# Fitting a nanobody to the strands and loops of a dehydratase

A surface of strands and proline-rich loops poses a mixed chemical problem. Its nonpolar groups favor burial, while its polar groups give up water at a cost unless they find new hydrogen-bond partners. Here that surface belongs to 3-hydroxyacyl-ACP dehydratase from Elusimicrobiaceae, and the binder is a nanobody. All structures and binding outcomes below are computed, not measured.

Target sequence: MSLETALKNCFTGRRENRFLYLIPPGFPAFEGHFPGNPLLPAVCQTGLCADALSRQEGKPLEISAVARAKFMRPVLPGAQVQITLTPRPDGKTLCELADPISGQKFSQIIVQVKERV

Starting nanobody: QVQLQESGGGLVQAGGSLRLSCAASGNISGTKPVGWYRQAPGKEREFVAAILAEDRKYYADSVKGRFTISRDNAKNTVYLQMNSLKPEDTAVYYCASLSTGYWGQGTQVTVSS

Structure prediction before any mutation:
């Protein structure tokens, strides 16, 4: 199973422009990252952004560039992640990953996407 | 607006059992994903268990084999059966709708030695 498919399977629902994910304890990317301190890699977080954008636009999208990323809190096994998407004037998208219960932010990622061929 | 209500918490001796319930007043019925989280004083909220729309279940390693999550669609209720309780299970337990991000008020579980 590809990492992309595993990330898509974390989706649990949508409420307006909020996309909800559960990152399960056995998620493949935790293996070896890191022993005794599992946390979701940055590439998985950008992958969730692509999945959320694909769901919003109704077509398969992939990240063509990450213009900026800020990581404030680790995403741990079992975390619920809310993604909100904000279009920017330059055509890129601000993806904000947060804990929907506490409001604490995991990351803010500015991405450029393209349609998957 | 969806409201979630946890119940079934209380004081129990180590080795004992409790069954928590998460009941919804709205559309959190049967096929909707629900998670249980807990928070002890001075600690961050941590994942306990989840049941997804197709009854796929996840458990934190610390509770595997002791806790069982289940769903009763007729009652629009998710249960957390907690067996072999330990003092380190002491926390406020919250249920959350994983599809919407709503959560309940919490129910206190206290496990005495």
């Amino acid at each position: 199973m590809s990492l992309e498919t595993a990330l898509k399977n974390c989706f649990t629902g949508r409420r307006e422009n909020r996309f909800l994910y559960l990152i399960p304890p056995g998620f493949p990317a935790f293996e070896g990252h890191f022993p005794g301190n599992p946390l979701l890699p940055a590439v998985c977080q950008t992958g969730l952004c692509a999945d959320a954008l694909s769901r919003q636009e109704g077509k398969p999208l992939e990240i063509s560039a990450v213009a900026r990323a800020k990581f404030m809190r680790p995403v741990l096994p079992g975390a619920q992640v809310q993604i909100t998407l904000t279009p920017r004037p330059d055509g890129k998208t601000l993806c904000e990953l947060a804990d929907p219960i506490s409001g604490q932010k995991f990351s803010q990622i500015i991405v450029q996407v393209k349609e998957r061929v | 607006q969806v409201q979630l209500q946890e119940s079934g918490g209380g004081l129990v001796q180590a080795g004992g059992s409790l069954r928590l319930s998460c009941a919804a007043s709205g559309n959190i019925s049967g096929t909707k994903p629900v998670g249980w989280y807990r928070q002890a004083p001075g600690k961050e909220r941590e994942f306990v268990a989840a049941i997804l729309a197709e009854d796929r279940k996840y458990y934190a390693d610390s509770v595997k084999g002791r806790f069982t999550i289940s769903r009763d669609n007729a009652k629009n209720t998710v249960y957390l059966q907690m067996n072999s309780l330990k003092p380190e299970d002491t926390a406020v337990y919250y249920c959350a709708s994983l599809s919407t991000g709503y959560w309940g008020q919490g129910t206190q579980v206290t496990v005495s030695s």

Numbering is sequential along each chain and follows no antibody scheme. Mutations always belong to the nanobody, whose binding loops are CDR1, CDR2 and CDR3. Each mutant is built from and compared with the incumbent, the best design so far.

## CDR3 and CDR1 at the target's strands

S97 in CDR3 makes a backbone hydrogen bond to target Q80. With S97T, would the nanobody hold the target more firmly?

No, it is predicted to hold less firmly, so the starting design stays. T97 keeps the bond, and the contacts do not explain the loss.

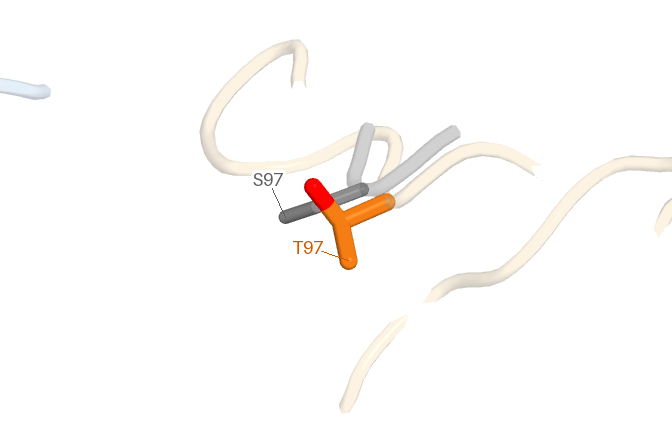
S97T is shown with the old side chain gray and the new one orange; target residues, blue in other close-ups, are too distant to appear. Here and below, any dashes link polar atoms that lie close in one sampled model; a bond that most other predictions lack is treated as absent in the text.

P33 in CDR1 rests against target T12. What does P33Q do to the interaction?

It loosens the predicted interaction and is dropped. Q33 still touches T12, and both it and binder S99 gain hydrogen bonds to the T12 backbone. Proline's rigidity may be worth more than those bonds.

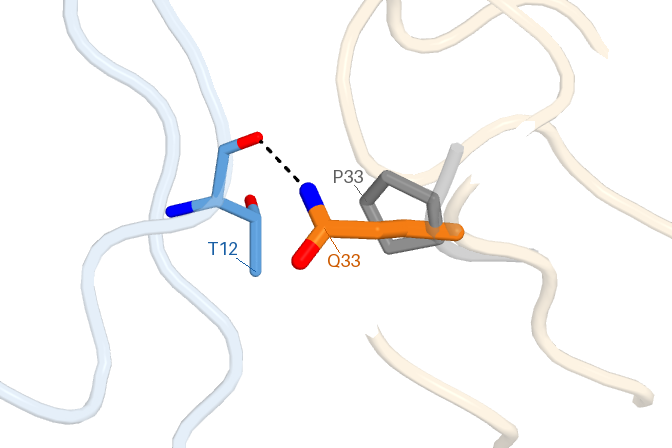
P33Q is shown beside target T12.

## The loops along the edges of the site

Y58 in CDR2 touches target P24. In CDR3, L98 lies against target T12 and Q80, hydrogen-bonding to both through its backbone, while Y102 touches and hydrogen-bonds to target R15. Is Y58V+L98F+Y102E a help, a hindrance or neither?

It is a large hindrance to predicted binding, and the incumbent stands. No reliable pose emerges, so new contacts are unknown and no single mutation can be blamed.

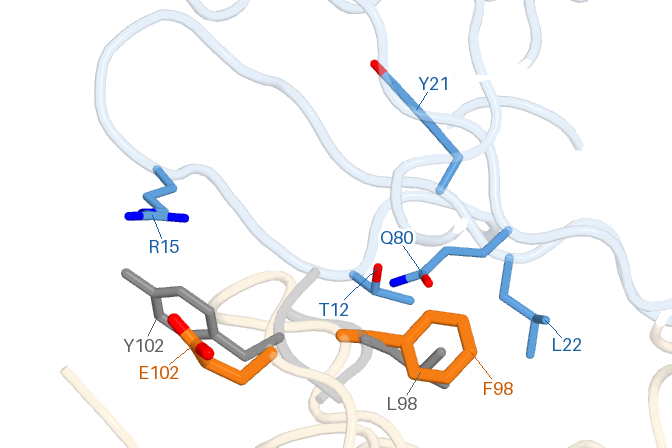
L98F and Y102E are overlaid on the incumbent's pose, with target T12, R15, Y21, L22 and Q80.

In CDR3, S97 bonds to target Q80, S99 grazes target T12, G13, R14 and L20, and T100 brushes target R15 and L20. Would S97V+S99T+T100W give a firmer hold?

No, the predicted hold is far weaker, and the mutant is discarded. Its placement is uncertain, though the added bulk may crowd the loop.

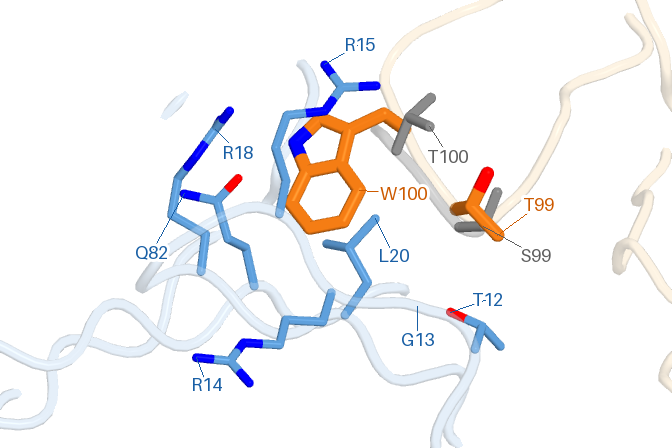
T100W and S99T appear with target T12, G13, R14, R15, R18, L20 and Q82.

A53 in CDR2 has no steady contact with the target. How does A53Y affect the interaction?

The predicted interaction holds about as before, so the incumbent stays. Y53 meets target T12 and hydrogen-bonds to its backbone, and binder L52 settles against target L22. Binder S97 loses its bond to target Q80, which may offset these gains.

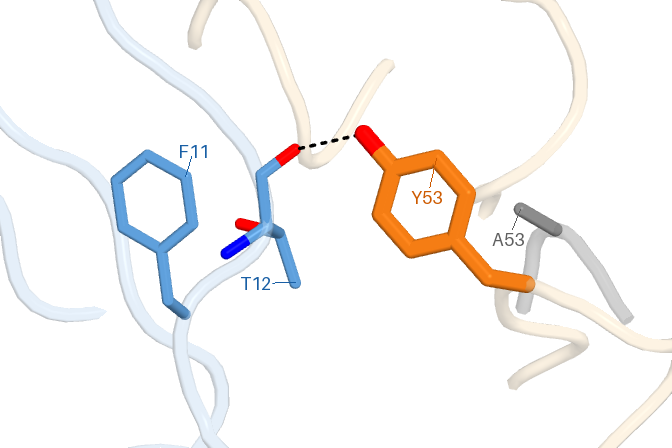
A53Y is shown beside target F11 and T12.

In CDR2, Y58 touches target P24 and Y59 skims target P25, while L98 in CDR3 engages target T12 and Q80. What is your verdict on Y58R+Y59F+L98T?

It greatly hinders predicted binding and is not kept. Without a dependable pose, lost nonpolar packing is only a possible cause.

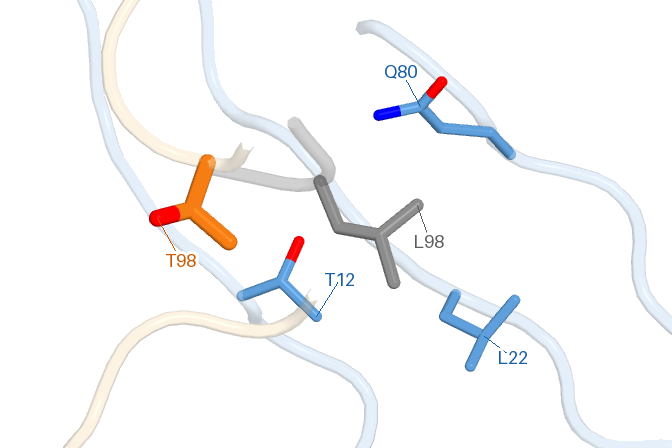
L98T is overlaid on the incumbent's pose, with target T12, L22 and Q80.

## The central strands and neighboring prolines

Binder P33 sits against target T12. Would P33L make the nanobody grip more firmly?

No, the modelled grip is far weaker, and proline stays. L33 still touches T12, and binder L52 gains contact with target L22, so the contacts offer no explanation. Since polar glutamine and nonpolar leucine both lose, proline's compact, constrained ring probably matters.

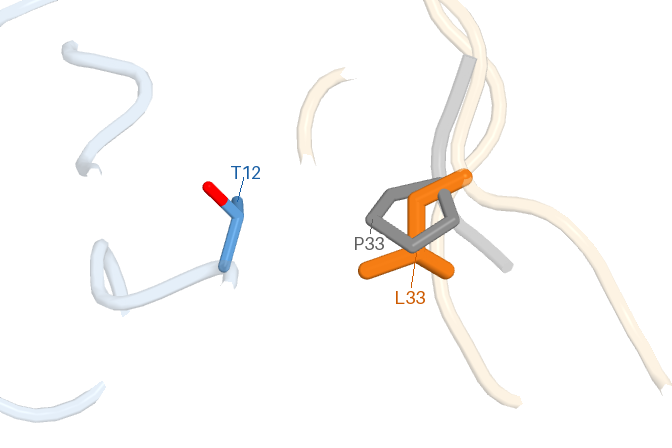
P33L is shown beside target T12.

Binder L98 meets target T12 and Q80 through both packing and backbone hydrogen bonds. What does L98N do to the interaction?

It loosens the predicted interaction sharply and is rejected. No trustworthy pose results. Asparagine is fairly close to leucine in shape but polar, suggesting that leucine's hydrocarbon surface is part of what suits this spot.

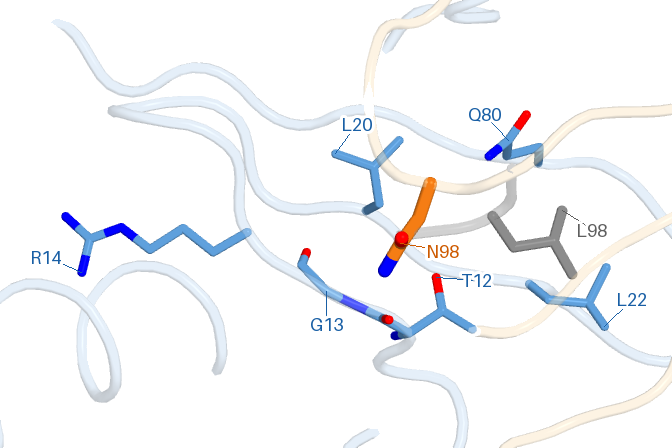
L98N is overlaid on the incumbent's pose, with target T12, G13, R14, L20, L22 and Q80.

Binder P33 and Y58 rest on target T12 and P24 respectively, and L52 in CDR2 just reaches target L22. Does P33K+L52Y+Y58F help, hinder or do neither?

It severely hinders predicted binding, leaving the incumbent in place. The pose is unresolved. The result fits the earlier losses on replacing P33, but the other mutations may contribute.

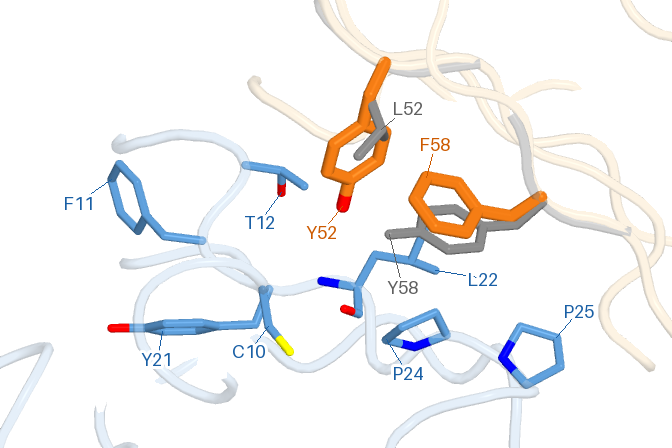
Y58F and L52Y are overlaid on the incumbent's pose, with target C10, F11, T12, Y21, L22, P24 and P25.

Binder Y58 touches target P24. In CDR3, G101 grazes target L20, Q80, P100 and I101, and Y102 lies against and bonds to target R15. Would Y58V+G101S+Y102W hold on more firmly?

No, it is predicted to hold far less firmly and is set aside. There is no reliable pose to reveal why.

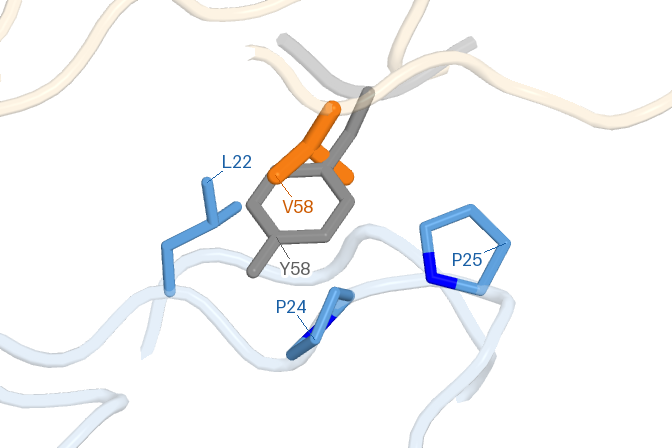
Y58V is shown with target L22, P24 and P25.

Neither I28 in CDR1 nor A53 in CDR2 contacts the target steadily, and binder L52 only brushes target L22. What does I28V+L52M+A53Y do to the interaction?

It tightens the predicted interaction, and this mutant becomes the incumbent. M52 lies across target C10, T12 and L22, while Y53 touches T12 and hydrogen-bonds to its backbone. Binder R56 now rests on target N9 and bonds to its backbone. V28 has no steady contact. Binder E44 loses a salt bridge to target R73, and binder S97 its bond to target Q80.

Because A53Y alone changes little, flexible methionine spreading over the surface is a plausible contributor, though this mutant does not isolate it.

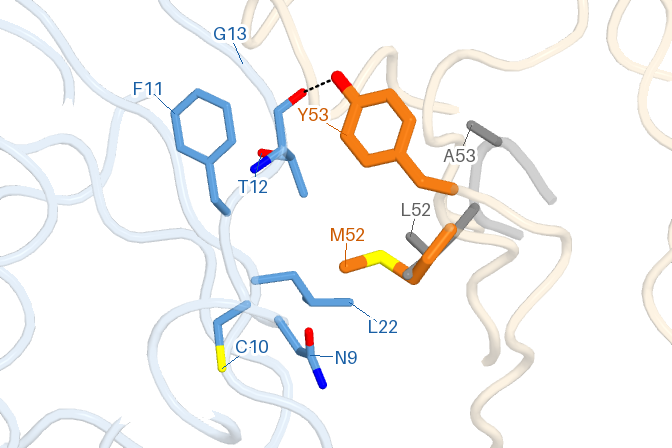
L52M and A53Y appear with target N9, C10, F11, T12, G13 and L22.

## CDR3 and the outer part of CDR2

Binder G101 makes only glancing contact with target L20, Q80 and I101. Is G101N a help, a hindrance or neither?

It is a help to predicted binding and joins the incumbent. N101 rests against target P100 and hydrogen-bonds to its backbone. Binder Y37 also gains packing with target Q80, and binder Y53 with target F11. Asparagine's amide can donate a hydrogen bond to proline's carbonyl, which may anchor CDR3.

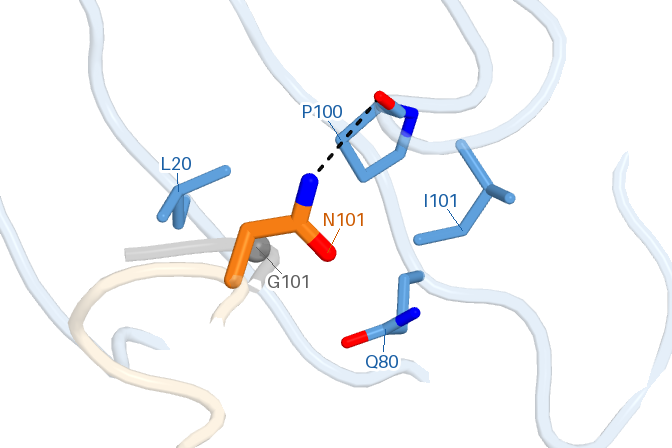
G101N is shown with target L20, Q80, P100 and I101.

Binder Y58 touches target P24, binder S99 skims target T12 through R14, and both S99 and its neighbor T100 brush target L20. Would Y58K+S99R+T100K strengthen the hold?

No, the predicted hold is much weaker, and the incumbent remains. No clear pose forms. Long, positive side chains may be unwelcome near target R14 and R15.

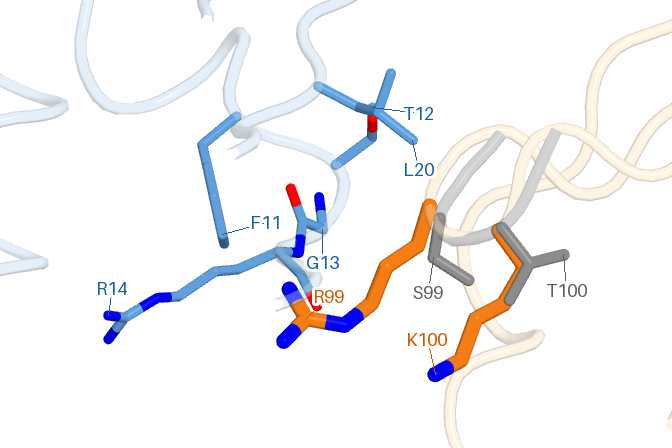
S99R and T100K are overlaid on the incumbent's pose, with target F11, T12, G13, R14 and L20.

Binder R56 bonds to target N9, binder Y58 touches target P24, and binder L98 contacts target T12 and Q80. How does R56K+Y58W+L98D affect the interaction?

It greatly loosens the predicted interaction and is dropped. The pose is uncertain. Burying aspartate's charge in leucine's place could be costly, but that effect cannot be separated from the others.

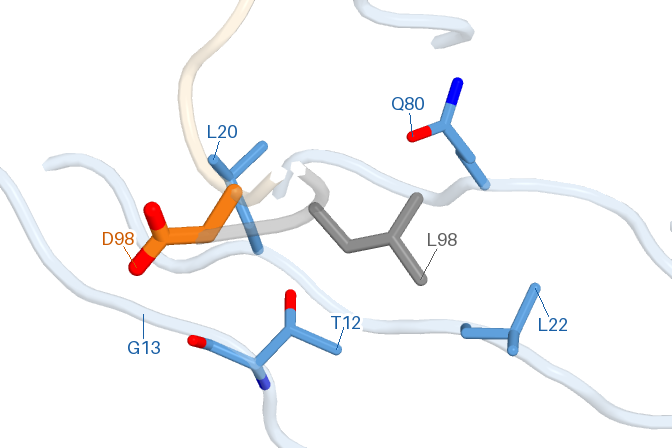
L98D is overlaid on the incumbent's pose, with target T12, G13, L20, L22 and Q80.

## CDR2 and CDR3 across the binding face

Binder Y53 touches target F11 and T12 and bonds to the T12 backbone, its neighbor E54 has no steady contact, and binder N101 bonds to target P100. What is your verdict on Y53L+E54G+N101G?

It is a major hindrance to predicted binding and is discarded. L53 and G54 make no steady contact, and G101 only grazes the target. Binder Y37, M52 and R56 lose packing with target Q80, C10 and N9 respectively. New CDR3 backbone bonds to target Q80 and R15 apparently cannot compensate.

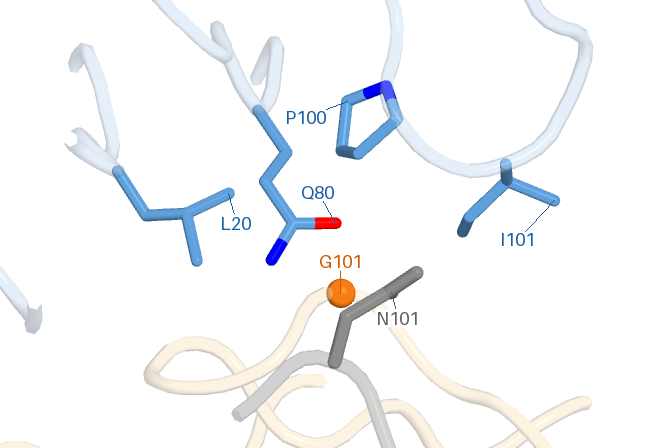
N101G is shown with target L20, Q80, P100 and I101.

Binder L98 lies against target T12 and Q80, with a backbone bond to T12. Would L98I give a firmer hold?

No, the computed hold is far weaker, so leucine stays. I98 keeps those contacts and adds target L22, while binder Y37 gains a hydrogen bond to target Q80. The contacts do not explain the loss; branching closer to the backbone may strain the loop.

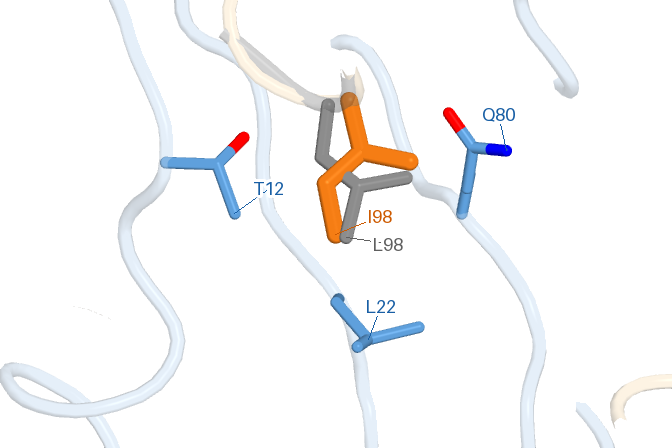
L98I is shown with target T12, L22 and Q80.

Binder M52 spans target C10, T12 and L22. What does M52L do to the interaction?

It loosens the predicted interaction, and methionine is retained. L52 reaches only L22. This isolated reversal supports the idea that methionine's longer, unbranched chain covers the patch better.

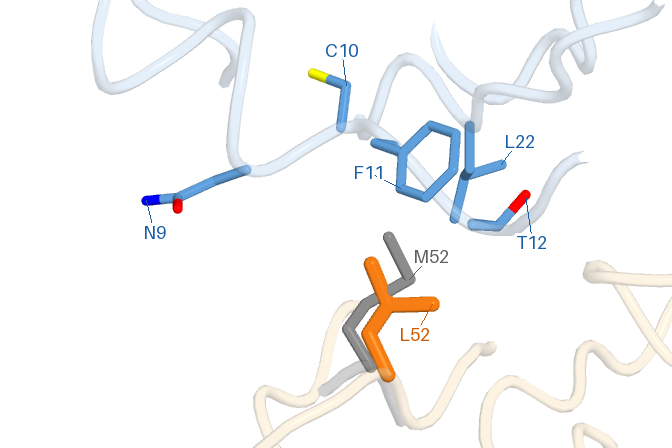
M52L is shown with target N9, C10, F11, T12 and L22.

Binder R56 and N101 bond to the backbones of target N9 and P100 respectively, and binder Y58 touches target P24. Does R56S+Y58A+N101I help, hinder or do neither?

It hinders predicted binding and is not kept. S56 has no steady contact, A58 scarcely reaches P24, and the binder's new I101 rests on target L20 and P100 without a hydrogen bond. The added nonpolar contact probably fails to repay the combined losses.

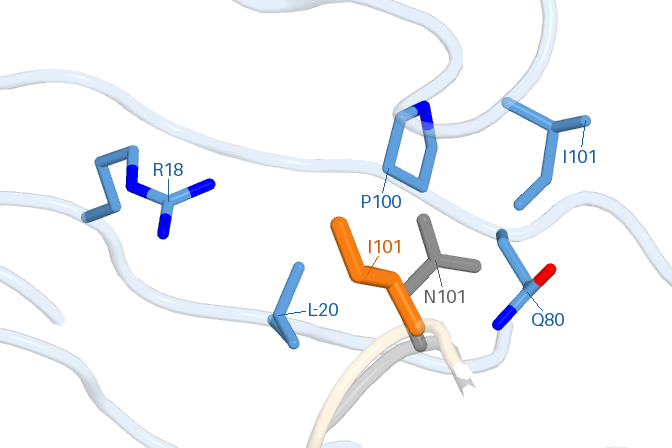
N101I is shown with target R18, L20, Q80, P100 and I101.

## The whole interface

The best design carries I28V+L52M+A53Y+G101N. It is predicted to bind far better than the starting nanobody, with a confidently modelled interface.

Final nanobody: QVQLQESGGGLVQAGGSLRLSCAASGNVSGTKPVGWYRQAPGKEREFVAAIMYEDRKYYADSVKGRFTISRDNAKNTVYLQMNSLKPEDTAVYYCASLSTNYWGQGTQVTVSS

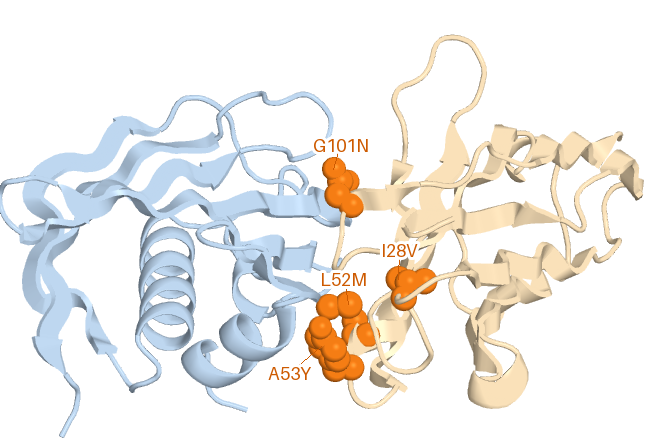
The final complex shows the target in pale blue and the nanobody in pale orange, with side chains that differ from the start as orange spheres.

The predictions favor a binder that surrounds target T12 with compact proline at 33, flexible methionine at 52, aromatic tyrosine at 53 and leucine at 98, although that tyrosine brings no clear gain alone. Around this center, they favor hydrogen-bond donors that reach the target's backbone: asparagine at 101 for target P100 and, less certainly, arginine at 56 for target N9.

Aromatic residues complete the modelled interface. Binder Y58 covers target P24, though it is never mutated alone. In the unchanged framework, Y37 meets target G78 and Q80, F47 covers target L22, P25 and G78, and W103 rests on target I101.

The predictions disfavor replacing binder P33 or L98, even with the nonpolar residues tried, and they disfavor threonine at 97. Combinations that put bulky or positive side chains at binder positions 99 and 100 also fare poorly. Extra contacts alone do not ensure better predicted binding here; side-chain shape appears to matter as well.